Minibinder design against an alcohol dehydrogenase-like domain from Rotaria

The target was an alcohol dehydrogenase-like N-terminal domain-containing protein from Rotaria, possibly a single domain of the full protein.

Target sequence: MASSEANERPRLISAMELVGAGGYDKLQIKKIPYREPNSDEVVIRVKFAGLNFADLMRRQGLYSPAPKFPYVPGFEASGVVEAIGSNVSQLAVGDRVIAFAGDGMWADLVTLSNDRCVKMPDNMSFEDGAALLVN

Starting binder sequence: SMSRLEFLVKIADLLMDFIEDEDVGAEDVRIRLEEIKEKVKELIKDSGKMTDSDLKRAYRKLKKRLRDALREIMEAIEEKREKREKEN

Predicted complex (target, then binder):
Amino acid sequence: MASSEANERPRLISAMELVGAGGYDKLQIKKIPYREPNSDEVVIRVKFAGLNFADLMRRQGLYSPAPKFPYVPGFEASGVVEAIGSNVSQLAVGDRVIAFAGDGMWADLVTLSNDRCVKMPDNMSFEDGAALLVN
Amino acid sequence: SMSRLEFLVKIADLLMDFIEDEDVGAEDVRIRLEEIKEKVKELIKDSGKMTDSDLKRAYRKLKKRLRDALREIMEAIEEKREKREKEN
């Protein structure tokens, strides 16, 4: 059974969901469940996410039919490792990383495989990290 | 400095793995990522002989190439996701 540790940290997080095809009014802030990391996963507190709203909206018109909704967009983000699974050895809590996924980065926290994260160089800002690949 | 260039190599490797794991059919992008990685490694080797201005310019160009590759990967993933949802 799942742990009864709900009182130790938030069970819901804020995320931006794309809830349908159309304009920017289809991007909506929602509370969604926090997902605990499995043994090979990490949780990243997102500081900056790769956002290209114009390209996202343009792509909605380029493909027919529209993708199935809702979902949380976002392929990349920079942030801080907040939690690690028991098998994670190359990252530690507090590490500053860039993370990549097929979606899900437009959220306060993202749970994903540790092998999708690259540790940021010292003295690279989160803004510079996010801007390296998006913009 | 050197850590920024090594960072680009790690990003290129991650993106190549991402293409393979997601099975998005972007082999031309994977080949381009390999070329970018090799150019970054050459730049690391030559960095001590370059002015800061020249190095910064070269870094920016390679970063842009990685950004373009990521955009193409993102498009391939979205196209594959739309196809799956249409079939459901």
């Amino acid at each position: 059974m799942a742990s009864s540790e709900a009182n130790e940290r938030p069970r819901l997080i804020s995320a931006m969901e794309l809830v349908g095809a159309g304009g920017y009014d289809k991007l909506q802030i929602k509370k969604i469940p926090y997902r605990e990391p499995n043994s090979d996963e990490v949780v990243i507190r997102v500081k900056f996410a790769g956002l290209n709203f114009a390209d996202l909206m343009r792509r909605q018109g380029l493909y027919s039919p529209a993708p199935k909704f809702p979902y949380v967009p976002g392929f990349e983000a920079s942030g801080v490792v907040e939690a690690i699974g028991s098998n994670v050895s190359q990252l530690a809590v507090g590490d500053r990383v860039i993370a990549f996924a097929g979606d899900g980065m437009w959220a306060d926290l993202v749970t994903l495989s540790n092998d999708r994260c690259v540790k940021m160089p010292d003295n690279m800002s989160f803004e510079d990290g996010a801007a390296l690949l998006v913009n | 400095s050197m850590s920024r260039l090594e960072f680009l190599v790690k990003i290129a490797d991650l993106l190549m793995d991402f293409i393979e794991d997601e099975d998005v059919g972007a082999e031309d992008v994977r080949i381009r990522l390999e070329e970018i990685k090799e150019k970054v490694k050459e730049l690391i080797k030559d960095s001590g002989k370059m002015t800061d201005s020249d190095l910064k310019r070269a870094y920016r160009k390679l970063k842009k190439r990685l950004r373009d590759a990521l955009r193409e990967i993102m498009e391939a993933i979205e196209e594959k996701r739309e196809k799956r949802e249409k079939e459901n």

All structures and effects on binding were computed rather than measured, so they may be mistaken.

1. Glu82→Asp, in the binder's third helix, left predicted binding essentially unchanged. Both acids lay against target Tyr63, so shortening the side chain preserved the contact. Binder Arg4 also gained a salt bridge to target Asp128, with no evident benefit. The starting design remained the parent.

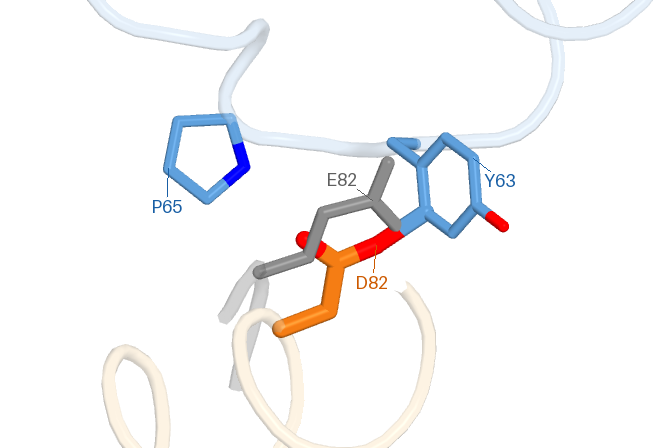
Glu82→Asp near target Tyr63 and Pro65, with the old binder laid onto the new pose, the old side chain gray, the new one orange and target residues blue. Here and below, any dashes link polar atoms that lie close in one sampled model; some don't hold up in repeat predictions, and the text doesn't count them.

2. Ile11→Thr and Asp17→Asn, both in the first helix, together came out ahead in the prediction. Isoleucine had touched target Leu133, whereas the smaller threonine met Phe100. Position 17 had no lasting target contact in either form. Threonine may have fitted this nonpolar surface better, but neither mutation was tested alone. Both were carried into the new parent.

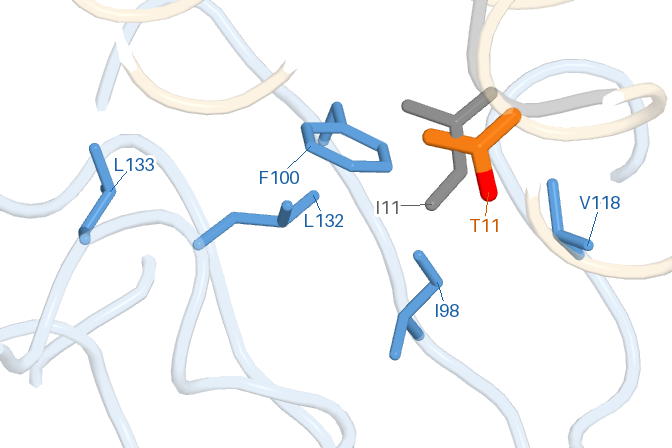
Ile11→Thr among target Ile98, Phe100, Val118, Leu132 and Leu133.

3. Arg4→Pro with Arg67→Gln was predicted to impair binding. Binder Arg4 had rested on target Met124, paired with Asp128 and hydrogen-bonded to the Asn123 backbone; proline only grazed Pro121. In the third helix, Gln67 kept arginine's packing but moved its hydrogen bond from the backbone of target Asn135 to that of Ala131. Binder Thr11 also lost target Phe100. Either mutation could have been responsible, and neither was kept.

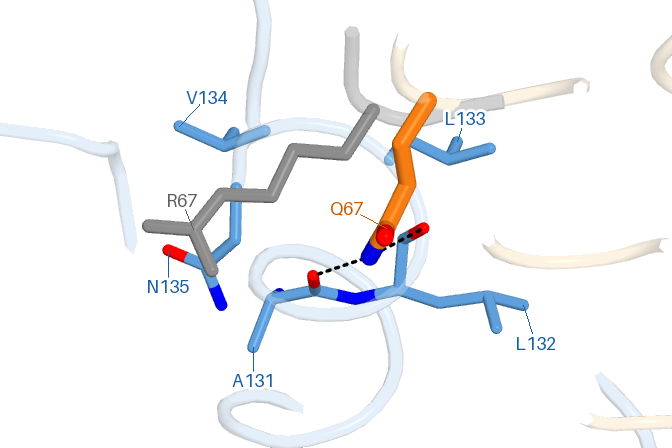
Arg67→Gln beside the target stretch from Ala131 to Asn135.

4. The calculation disfavored Glu78→Ala. This third-helix glutamate had packed against target Arg59 and Phe75, while alanine merely brushed Tyr63. Two salt bridges also disappeared, from binder Glu22 to target Arg116 and from binder Arg81 to target Asp103. A long side chain probably helped seat the helix, and an acid would complement the nearby arginine. The parent was retained.

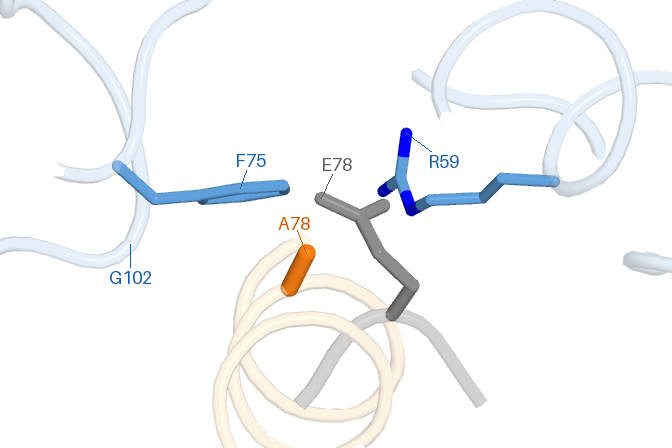
Glu78→Ala with target Arg59, Phe75 and Gly102.

5. Met74→Arg made no appreciable difference to the prediction. Like methionine, the arginine lay against target Phe75 from the third helix, and it added a salt bridge to Glu76. The cost of stripping water from the charges may have offset their attraction. The parent stayed as it was.

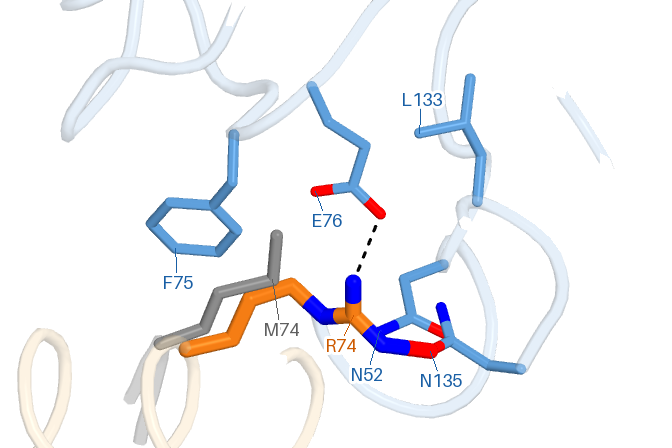
Met74→Arg near target Phe75, Glu76 and Leu133.

6. A variant combining Phe18→Leu and Arg67→Gln was expected to be a weaker binder. The first-helix phenylalanine had covered target Ala101 and Arg116, but leucine scarcely reached Arg116. Gln67 hydrogen-bonded to the backbone of target Ala131 and Leu132 while losing Leu133 and Asn135. Several contacts farther along the third helix also lapsed. Reduced coverage at both positions was a plausible cause, though their shares could not be separated. The variant was dropped.

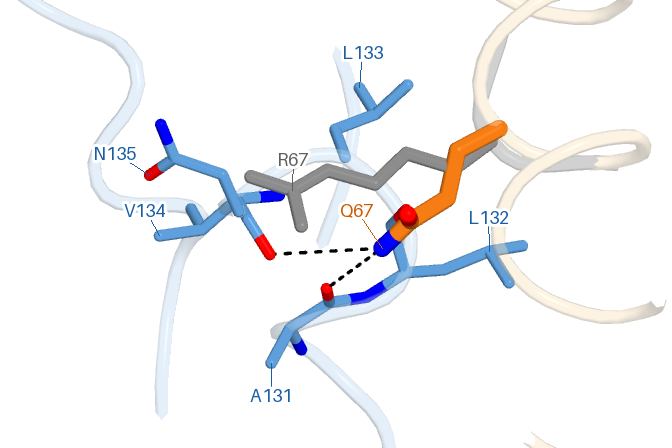
Arg67→Gln with target Ala131, Leu132, Leu133 and Asn135.

7. With Arg67→Tyr alone, the design was predicted to bind more weakly. The ring packed against target Leu133 and Val134, giving up arginine's contact with Leu132 and its hydrogen bond to the Asn135 backbone. Binder Arg71 gained a salt bridge to target Asp55 but also approached the like-charged Arg58. Together with the glutamine variants, this suggested that arginine's reach and flexibility suited the site. Arg67 stayed.

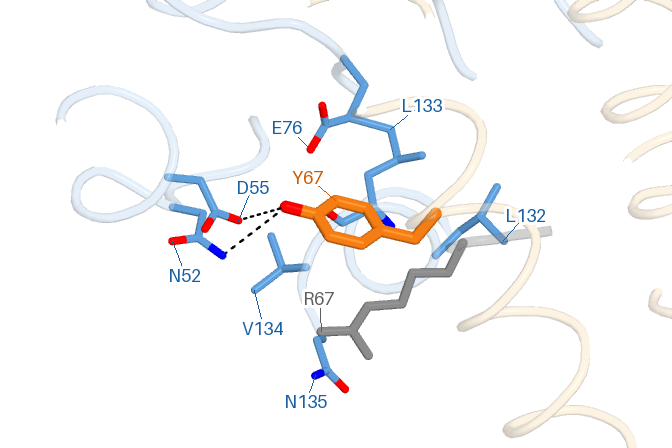
Arg67→Tyr near target Asp55 and Leu132 through Asn135.

8. Leu70→Glu and Glu85→Leu, both in the third helix, came out far behind in the prediction. Leu70 had sat against target Phe100 and Leu133, and Glu85 against Pro67 and Lys68. The variant could not be placed reliably, so its contacts were unknown. Forcing a carboxylate onto a nonpolar patch near target Glu76 was a likely penalty, although the change at 85 may also have mattered. Both were discarded.

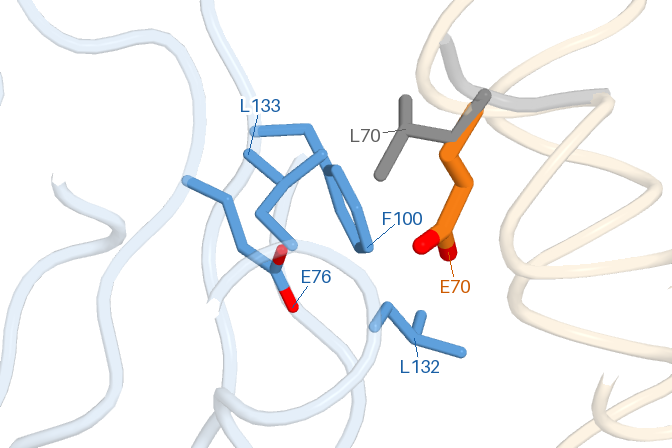
Leu70→Glu near target Glu76, Phe100, Leu132 and Leu133, with the variant laid onto the earlier design's pose.

9. Ser3→Ala, Arg60→Lys and Met74→Arg were together predicted to improve binding. Binder position 3 still touched target Pro121, and position 60 still had no stable contact. Arg74 exchanged methionine's packing on target Phe75 for a salt bridge to Glu76 and a hydrogen bond to the Leu133 backbone. Binder Phe7 and Thr11 gained target Lys119 and Ile98, respectively, and binder Asp21 was no longer close to the like-charged target Asp115. Since Arg74 alone had been neutral, the gain could not be assigned to it. All three entered the parent.

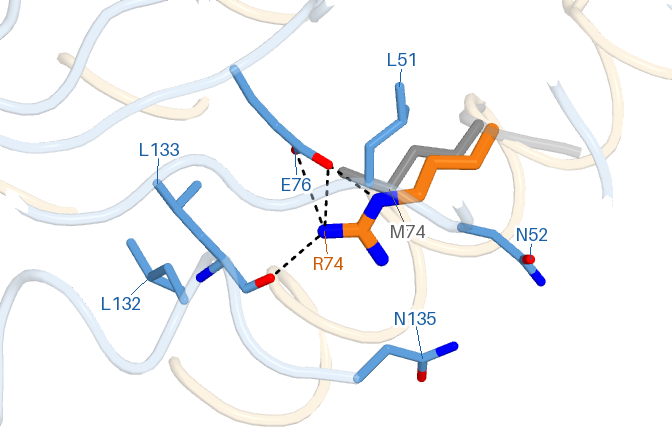
Met74→Arg near target Glu76, Leu132 and Leu133, with the old binder laid onto the new pose.

10. Phe7→Met was strongly disfavored by the calculation. From the first helix, the phenylalanine had filled a largely nonpolar site formed by target Ile98, Val118 through Pro121, Met124 and Leu132. Methionine retained only Pro121 and Met124, and binder Lys63 and Arg74 lost their hydrogen bonds to the target backbone. Hydrophobicity alone was apparently insufficient here, with the broad, rigid ring serving as an anchor. The parent kept Phe7.

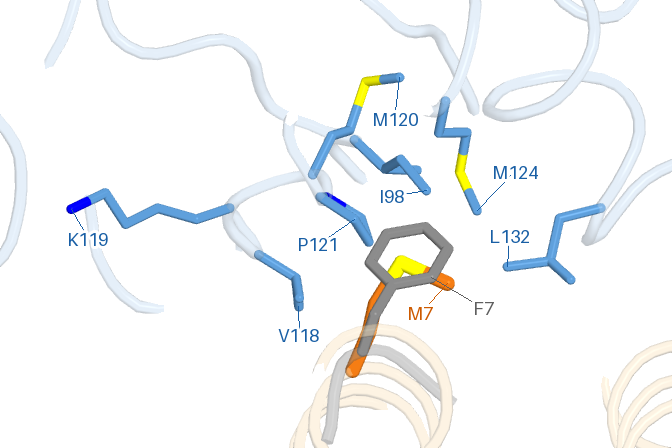
Phe7→Met among target Ile98, Val118, Pro121, Met124 and Leu132.

11. The Leu70→Ile variant was predicted to bind more tightly. Leucine had contacted target Phe100 and Leu133; isoleucine kept Phe100 and reached Phe75 and Leu132 in place of Leu133. Branching closer to the backbone probably matched this nonpolar surface better, even though binder Arg74 lost its hydrogen bond to target Leu133. This became the parent.

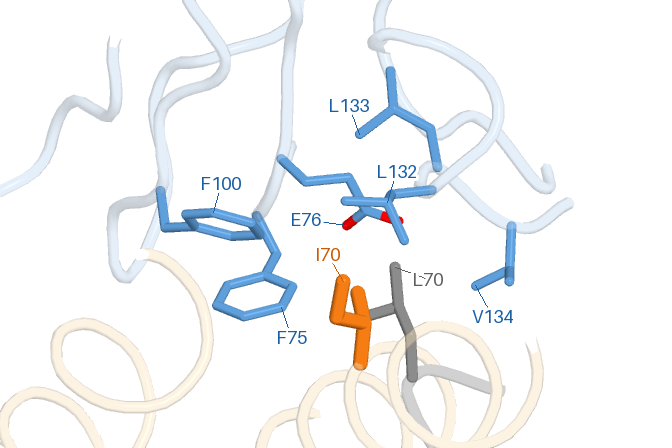
Leu70→Ile with target Phe75, Phe100, Leu132 and Leu133.

12. Arg74→Ile with Glu85→Ser was expected to be a much weaker binder. Ile74 still touched target Phe75 but could not pair with Glu76. Ser85 kept target Pro65 and added a hydrogen bond to the Ala66 backbone. Binder Ile70 lost target Leu132, and binder Lys63 lost its hydrogen bond to target Asp128. Because uncharged methionine had earlier matched arginine at 74, the missing salt bridge seemed an incomplete explanation; isoleucine's shape or the loss of Glu85 could have contributed. Neither mutation was adopted.

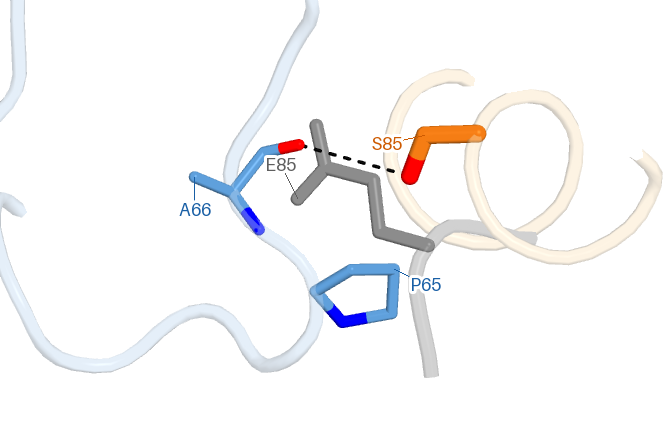
Glu85→Ser beside target Pro65 and Ala66, with the old binder laid onto the new pose.

13. Arg4→Phe, Lys63→Gly and Glu78→His together were predicted to impair binding severely. Phe4 stayed on target Met124 but lost the salt bridge to Asp128. Binder Lys63 had held that same aspartate through a salt bridge and a backbone hydrogen bond while leaning on target Leu132; glycine left only a faint touch on Leu132 and may have loosened the third helix. His78 still met target Arg59, without a complementary charge. Leaving Asp128 unpartnered plausibly contributed, but no mutation was isolated. The parent stood.

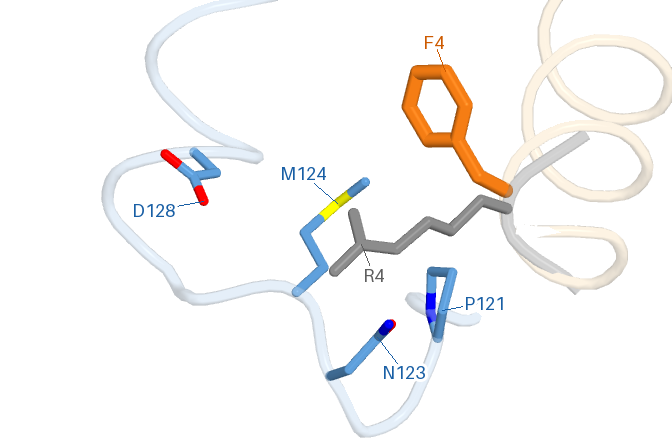
Arg4→Phe near target Pro121, Asn123, Met124 and Asp128.

14. For Glu35→Asp, the prediction was about level with the parent. This second-helix position made no sustained target contact with either acid. Binder Glu75 moved near the like-charged target Asp55 without an apparent penalty. The mutation was not carried forward.

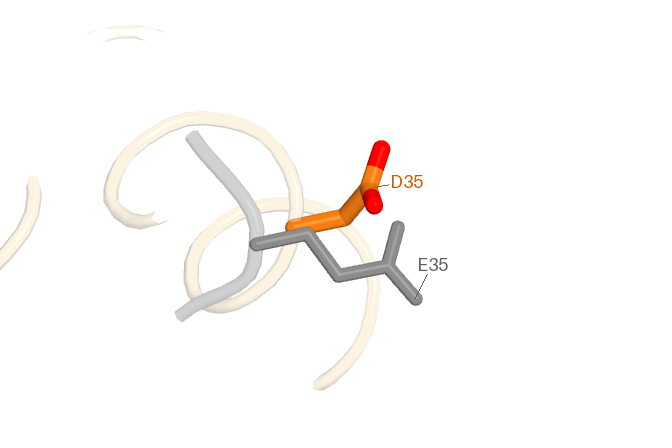
Glu35→Asp, with no target residue close enough to be drawn.

15. Arg4→Ala with Lys10→Glu was neither favored nor disfavored by the calculation. Ala4 lost the salt bridge to target Asp128 and only skimmed Met124, while binder position 10 remained at the fringe of target Val118. New packing elsewhere, including binder Leu8 on target Leu132, may have compensated. Arg4 thus looked dispensable, pointing tentatively to the other mutations in variant 13 as the costlier ones. The parent was unchanged.

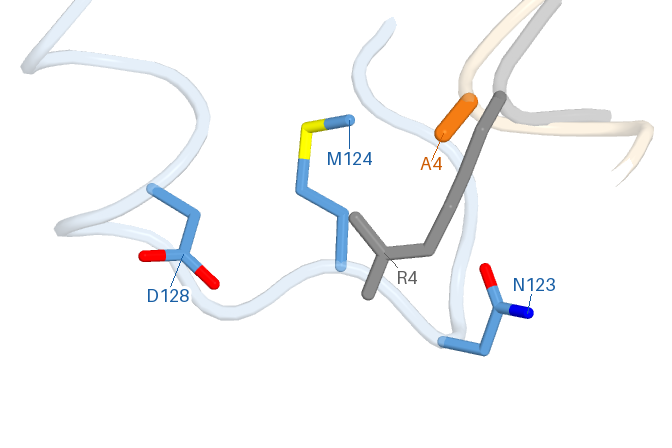
Arg4→Ala beside target Asn123, Met124 and Asp128.

16. Leu66→Phe had no clear effect on predicted binding. Both side chains rested on target Leu132 from the third helix. Binder Leu8 gained that leucine as binder Ile70 lost it and met target Glu76, so the larger ring seemed mainly to redistribute packing. The parent kept Leu66.

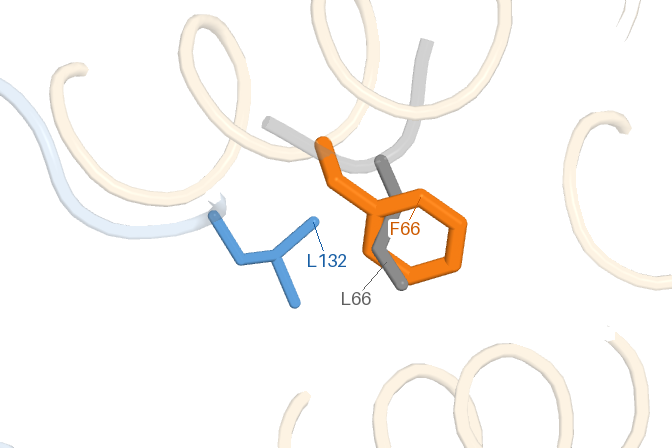
Leu66→Phe against target Leu132.

The best design was variant 11, carrying Ser3→Ala, Ile11→Thr, Asp17→Asn, Arg60→Lys, Leu70→Ile and Met74→Arg. It came out far ahead of the start in the prediction, with a confidently modelled interface.

Final binder sequence: SMARLEFLVKTADLLMNFIEDEDVGAEDVRIRLEEIKEKVKELIKDSGKMTDSDLKRAYKKLKKRLRDAIREIREAIEEKREKREKEN

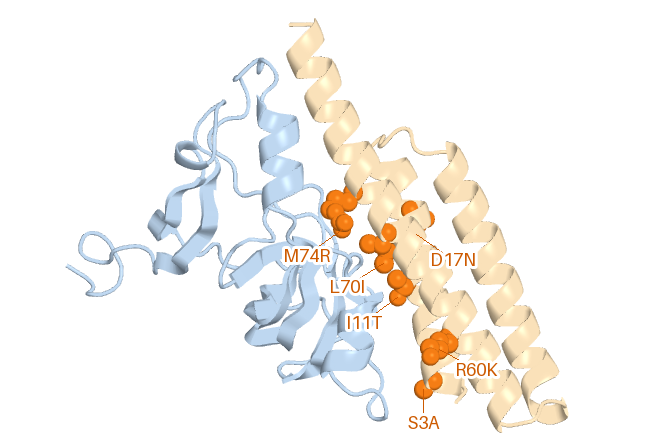
The whole final complex, with the target pale blue, the binder pale orange and side chains that differ from the start as orange spheres.

Overall, the predictions favored close packing of the first and third helices on the target's nonpolar surface. The clearest preferences were for a phenylalanine at binder position 7, between target Ile98, Val118, Met124 and Leu132, and an isoleucine at 70, against target Phe75, Phe100 and Leu132. Binder Thr11, Leu14 and Phe18 extended this packing, although their individual contributions were not established.

Around that core, the calculations favored long charged side chains: binder Arg67 along the target loop after Leu132, and binder Glu78 against target Arg59. Binder Lys63 facing target Asp128, Arg74 facing target Glu76 and Glu85 near target Pro65 appeared worth keeping, on evidence from combined mutations only. Binder positions 35, 66 and 82 tolerated the modest changes tried. The predictions argued against replacing the ring at 7, trimming 78 or putting tyrosine at 67, and less directly against a charge at 70 or glycine at 63. An added salt bridge was not by itself enough to improve predicted binding.